# Mutations in a minibinder against an AbiEii/AbiGii family nucleotidyl transferase

The binder covers a surface of helices and connecting loops, where arginines lie among acidic side chains and small hydrophobic patches. The target is a Bacillota nucleotidyl transferase of the AbiEii/AbiGii toxin family, possibly a single domain of it. All structures and outcomes here come from computer models, and none has been checked by experiment.

Target sequence: MESVLSEKLHTILVRAENNSRSKDYYDIYTILNKQLEKIDFEDLKVAVSLTFRYRQTVISKERAVEIINLIKLDEAIRDRWDRYQKKNPYAKGINFELVIETIYKLINEVM

Starting 93-residue binder: MTKEEKREILAAAIERLPEVVEYFRRALNEAGAENAEEIAVLAERVKDEFKKIVWGLYAEPDDPDIDPELLDAHGAYQLELFEIIMELRARAQ

Here is the predicted structure of the unmutated complex.
């Protein structure tokens, strides 16, 4: 679970406003908000560090927040999210602002 | 469009990105406060054109990755352009 979250966070930060996959946002939100008790945050911090090291990615916490700010304001991502929710009934009620807030909290905890 | 045709389009875009980044990095190094914003606007337009290439390869929001390594490479160049734009705008202030 922690390795899946670390890979999702890495993908979101590296692809930034170019990430067309709404499922990445759905998965990170649902794992962190519906399975929170099953997450070991010490293991998650280690998994994030190892993923970024293995992939040779250097992104500071400050930079990560700026990237999420870009995603938050991107109209194409928001439009794609709306279409994703229409096709996937289990995603109804998860507005994109909640997804963004979840990612900010994750960054603060593990970066 | 086939998956292989999409991959070829993505690969061609990525092949051009290093020279685009180099161009704007040199422009940043030579920029002054009086022209930095104009350069940033141009860099944003170019960055947006390369974003449109990637977005144009996906019809549906949950389409699988065409080539994860190429998409990650595209993202890395996009972040370099983002950094350059931010530095230009800081200089323009």

Binder helix 2 faces the target's E17–S20 loop and the region around target R80. The following binder loop passes target R21 and Y84, and helix 3 runs from target R15 to R63. Every mutation is in the binder, and each trial is compared with the current lead, initially the starting design.

## Trial 1: K51A+D63E

K51, in helix 2, rests against target E17 and N18 and forms a salt bridge with target D74. Loop residue D63 grazes target R21. The variant is predicted to bind much worse, and no reliable complex emerges. Alanine cannot make the salt bridge, a possible cause, although the two mutations are not separated.

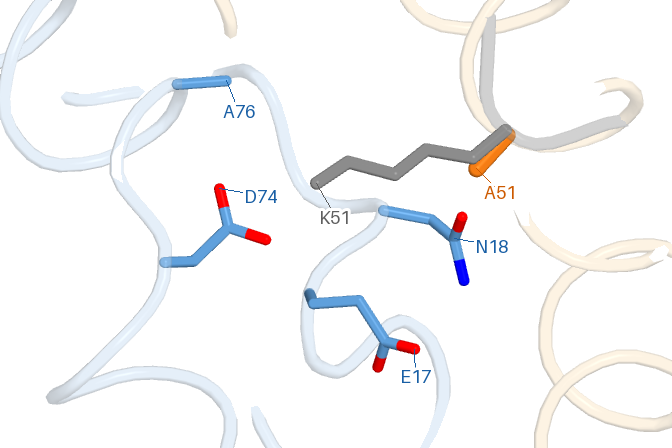
K51A, overlaid on the lead's pose near target E17, N18 and D74, with the old side chain gray, the new one orange and target residues blue, as in all close-ups. Each close-up shows one of several predicted models, with close polar atoms joined by dashes; only those that persist from model to model count as bonds in the text.

## Trial 2: H74F+L79I

In helix 3, H74 contacts target N18, and L79 lies against target I59 and I67. Computed binding goes down, and the binder's placement is uncertain. Isoleucine branches closer to the backbone and may fit the hydrophobic patch less well, while phenylalanine gives up histidine's polar atoms. Either could matter.

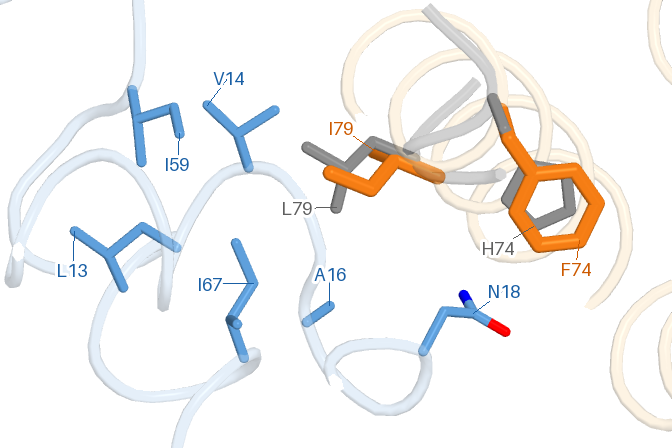
L79I and H74F with target N18, I59 and I67.

## Trial 3: K51V+D72W

K51 pairs with target D74, and D72 in helix 3 forms salt bridges with target R15 and R55. By the score, this variant is far inferior, with no dependable pose. Both replacements are uncharged, so the likely cost is lost charge pairing at two separate sites.

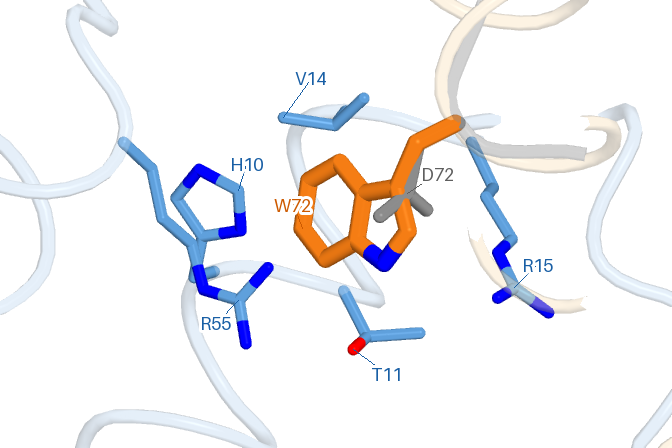
D72W, overlaid on the lead's pose, with target V14, R15 and R55.

## Trial 4: K51F+F82N

K51 lies beside target E17, N18 and D74, while F82 in helix 3 covers target R63, E66 and L70. Computed binding drops sharply, and the model cannot settle on a complex. The pair removes both a positive charge and a broad nonpolar surface. Small, aliphatic and aromatic replacements of K51 have all fared badly, consistent with a need for its charge, though each came with another mutation.

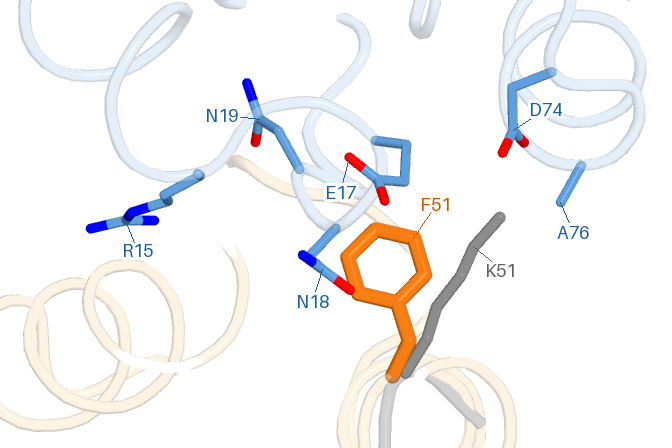
K51F, overlaid on the lead's pose, with target E17, N18 and D74.

## Trial 5: P68D+H74F

P68, early in helix 3, only brushes target R15, and H74 sits against target N18. The variant is predicted to bind much better and becomes the current lead.

D68 forms salt bridges with target R15 and R21, and also meets R15 through packing and a backbone hydrogen bond. F74 keeps the N18 contact, while binder K51 and W55 lose theirs. A backbone hydrogen bond to target R80 shifts from binder E60 to A59. An acid between two arginines is chemically well placed, but neither mutation is tried alone, so the gain belongs to the pair.

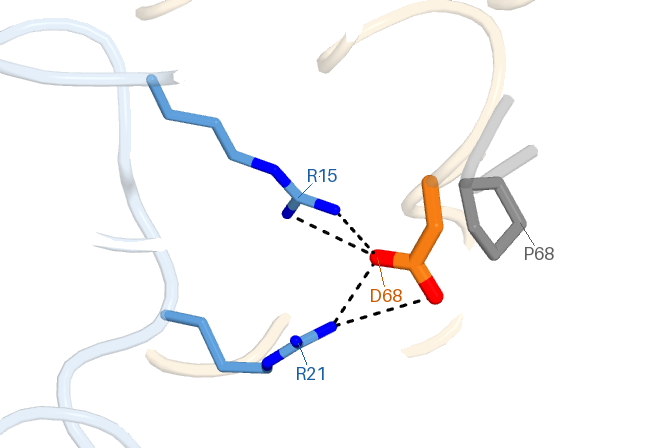
P68D with target R15 and R21.

## Trial 6: K47A+Q78E

K47 in helix 2 forms a salt bridge with target E17. In the current lead, Q78 in helix 3 lightly contacts target E17 and N18. Computed binding goes down steeply, leaving no trustworthy pose. Together the mutations take a positive partner away from E17 and put a negative charge near it, which probably makes this region repulsive.

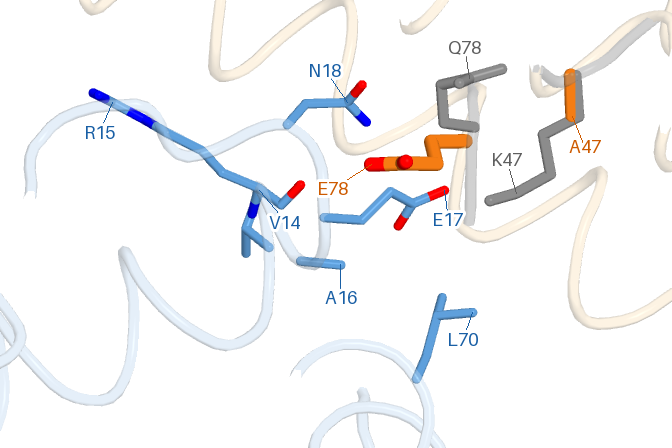
Q78E and K47A, overlaid on the lead's pose, with target E17 and N18.

## Trial 7: I66A+F82R

Loop residue I66 skims target R15, S20 and R21, and F82 rests on target E66 and L70. The result is markedly inferior by the score, and its binding geometry is unresolved. Arginine might pair with E66, but it is a poor cover for L70 and brings positive charge toward target R63. The smaller alanine may also support the binder loop less well.

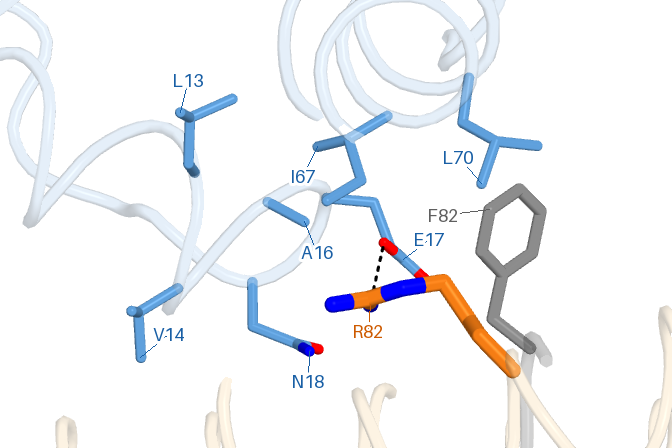
F82R with target I67 and L70.

## Trial 8: D62E+F82M

Loop residue D62 touches target R21, K23 and Y84 and hydrogen-bonds to the backbone of target S22 and K23. F82 contacts target E66 and L70. This pair is predicted to bind far worse.

E62 retains only the Y84 contact, M82 lies against target R63, I67 and L70, and binder D68 stops packing against target R15. Glutamate keeps the charge but may be too long for the backbone hydrogen bonds. Flexible methionine may also be a poorer fit than a rigid ring.

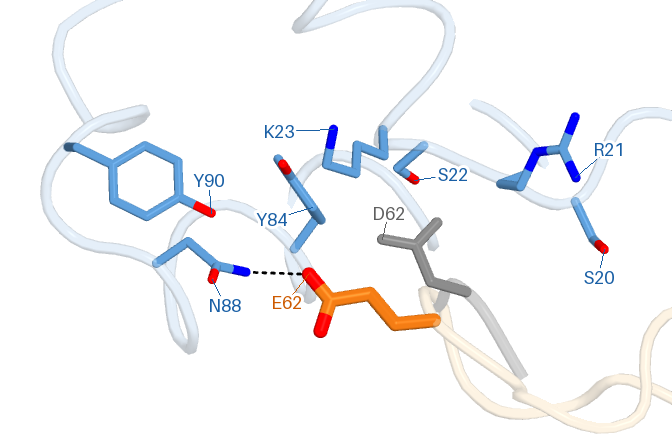
D62E with target R21, S22, K23 and Y84.

## Trial 9: D62P+M86R

D62 hydrogen-bonds to the target backbone at S22 and K23, and M86 in helix 3 leans on target R63 and E66. Computed binding falls a long way, with no credible placement of the binder. Proline lacks the carboxylate and constrains the loop, while arginine at position 86 could repel target R63.

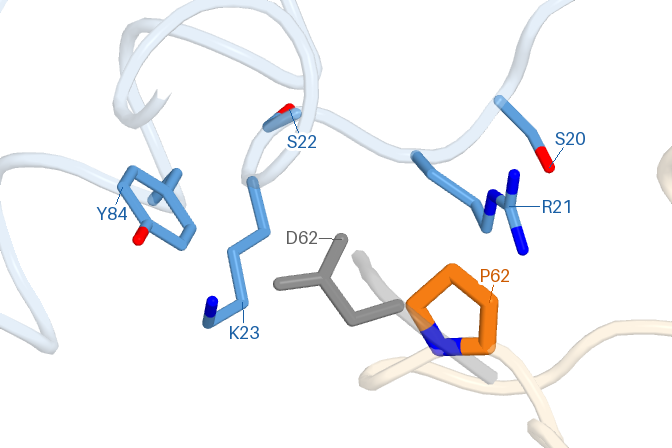
D62P with target R21, S22, K23 and Y84.

## Trial 10: F82Y+E83D

F82 covers target E66 and L70, and its neighbor E83 both packs against target R63 and forms a salt bridge with it. The variant is inferior by the score.

Y82 touches only L70, and D83 keeps the salt bridge without the packing, although binder D72 gains a contact with target V14. Even these conservative changes appear to loosen the fit around the end of helix 3.

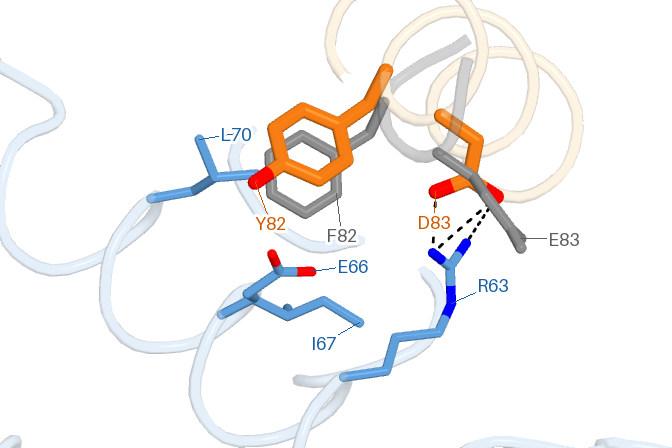
F82Y and E83D with target R63, E66 and L70.

## Trial 11: I66R+M86L

I66 makes only glancing contact with target R15, S20 and R21, and M86 rests on target R63 and E66. Computed binding goes up, and both mutations are carried forward.

R66 hydrogen-bonds to target S20 and lies along R21, while L86 preserves methionine's contacts. Binder Q78 gains a hydrogen bond to target N18, but binder P61 and D62 lose touch with target Y84. The added hydrogen bonds may outweigh placing two arginines together, though the share of each mutation is unknown.

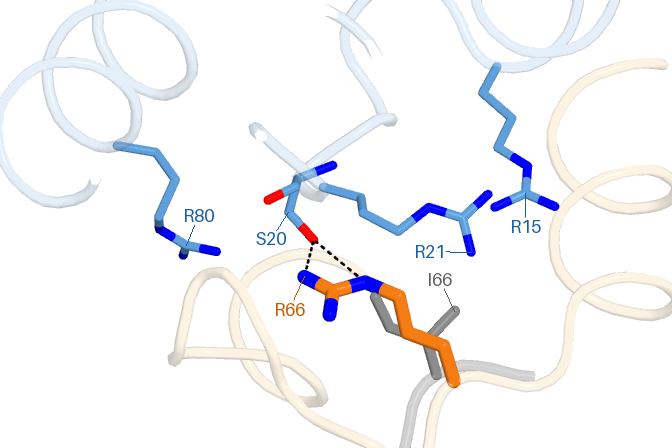
I66R with target R15, S20 and R21.

## Trial 12: F74H+Q78R

F74 contacts target N18, and Q78 now hydrogen-bonds to the same residue. Restoring histidine while introducing arginine gives a design predicted to bind much worse, without a reliable pose. Both changes affect partners of N18, and arginine may be too long to reproduce glutamine's hydrogen bond.

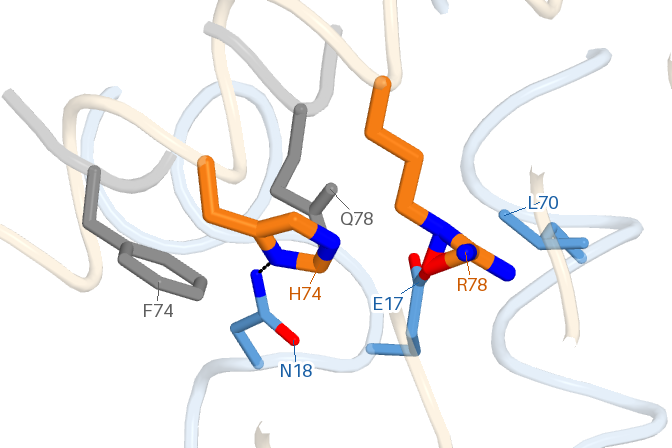
Q78R and F74H with target E17, N18 and L70.

## Trial 13: G75S+Q78N

G75 in helix 3 is just within reach of target V14, and Q78 hydrogen-bonds to target N18. The score places this variant below the current lead.

S75 packs against V14, and the shorter N78 bonds to target E17 instead of N18. Binder W55 regains its N18 contact, but binder D68 loses its packing and backbone hydrogen bond with target R15. A shift of helix 3 could account for this unfavorable exchange.

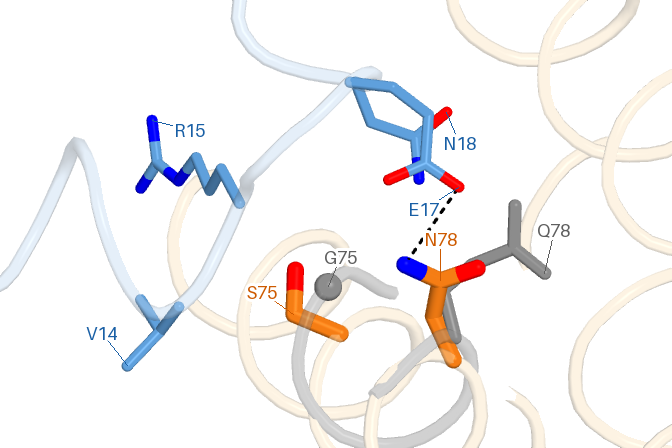
Q78N and G75S with target V14, R15, E17 and N18.

## Trial 14: V54L+P61I

V54 in helix 2 grazes target N18, and loop residue P61 sits against target R80. Computed binding goes down heavily, and no convincing complex is found. Proline may hold the loop in a shape that fits R80, or the larger leucine may crowd N18.

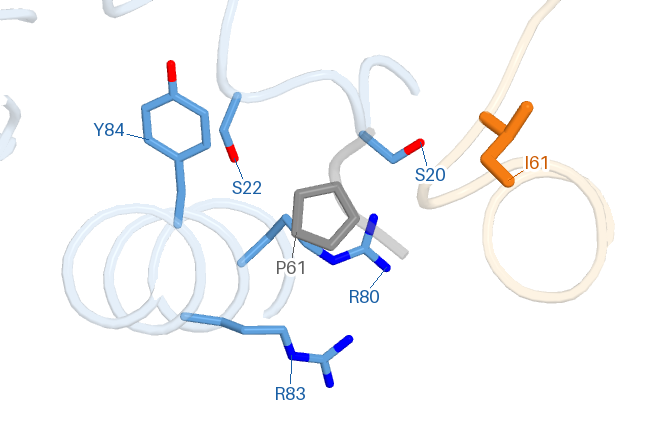
P61I, overlaid on the lead's pose, with target R80, R83 and Y84.

## Trial 15: E8R+A59T

E8 in helix 1 has no persistent target contact, while loop residue A59 makes a backbone hydrogen bond to target R80. The variant is superior by the score and becomes the current lead.

R8 likewise stays clear of the target, and T59 only brushes target R80 and R83. Binder E60 takes over the hydrogen bond to R80, and P61 again meets target Y84. Meanwhile, binder R66 loses its bond to target S20, and D68 its packing on target R15. These mixed changes do not clearly explain the gain.

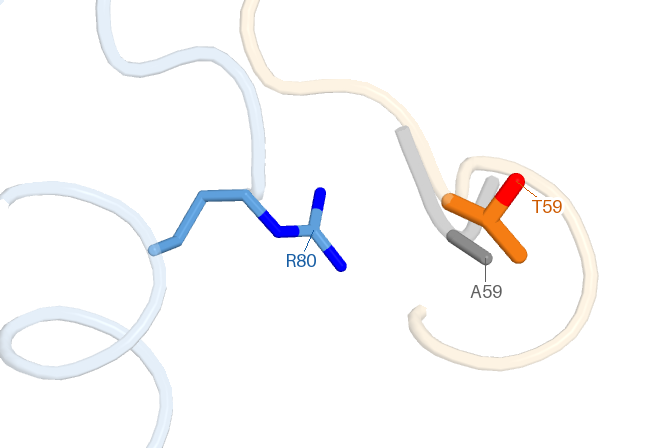
A59T with target R80.

## Trial 16: D62Y+E83Q

In the current lead, D62 forms a salt bridge with target K87, and E83 forms one with target R63. The variant is predicted to bind far worse, and its pose is in doubt. Removing two acids that face basic residues probably weakens both ends of the interface.

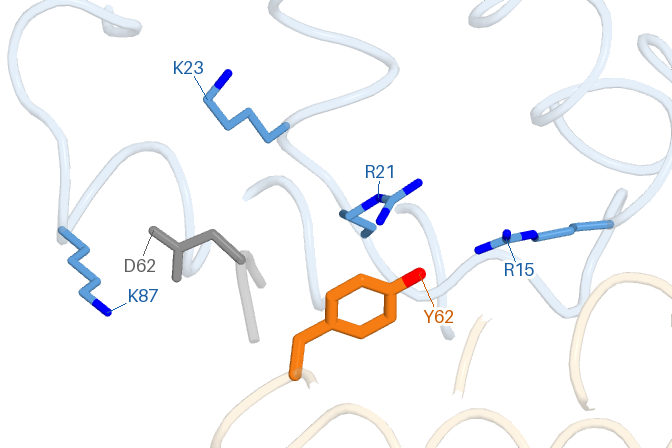
D62Y, overlaid on the lead's pose, with target R21, K23 and K87.

## Trial 17: I9T+L88A

Neither I9 in helix 1 nor L88 in helix 3 contacts the target consistently. Computed binding falls sharply, and the model finds no dependable complex. Interface contacts do not explain this. Shrinking two hydrophobic side chains may disturb the binder's own fold.

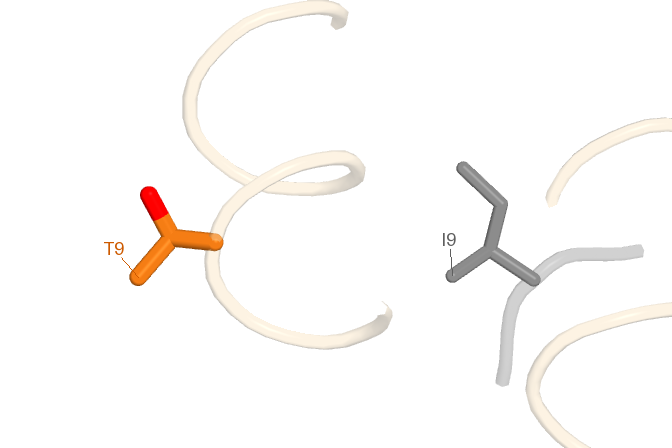
I9T, overlaid on the lead's pose, with no target residue close enough to be drawn.

## The final design

The best design overall comes from trial 15 and carries E8R+A59T+I66R+P68D+H74F+M86L. It is predicted to bind much better than the starting design, with a confidently modelled interface.

Final sequence: MTKEEKRRILAAAIERLPEVVEYFRRALNEAGAENAEEIAVLAERVKDEFKKIVWGLYTEPDDPDRDDELLDAFGAYQLELFEIILELRARAQ

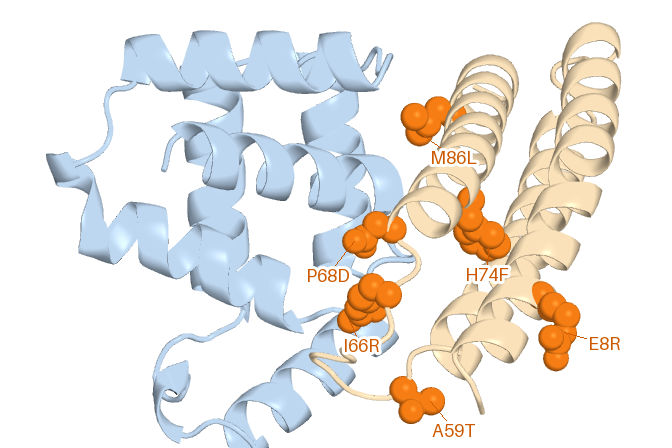
The whole final complex, with the target pale blue, the binder pale orange and side chains that differ from the start as orange spheres.

## What this target wants from a binder

The predictions favor charges matched to each part of the surface. Binder acids D68 and D72 engage target R15, R21 and R55, while binder D62 and E83 pair with target K87 and R63. Binder lysines K47 and K51 meet the acidic target residues E17 and D74.

Between these charges, the models favor close nonpolar packing. Binder W55, never mutated, spans target N19, S20, A76, I77 and R80 and hydrogen-bonds to the backbone of E17. Binder L79, F82 and L86 cover the patch formed by target V14, R63, E66, I67 and L70. Target N18 is served by a binder ring at position 74 and a glutamine at 78. The binder loop, with proline at 61, offers backbone hydrogen bonds to target S22 and R80.

The predictions argue against removing the paired charges, changing side-chain length at binder positions 62, 78 or 83, replacing F82, or trimming hydrophobic residues away from the interface. Because every trial changes two residues, these preferences are inferred from pairs and remain less certain for any single position.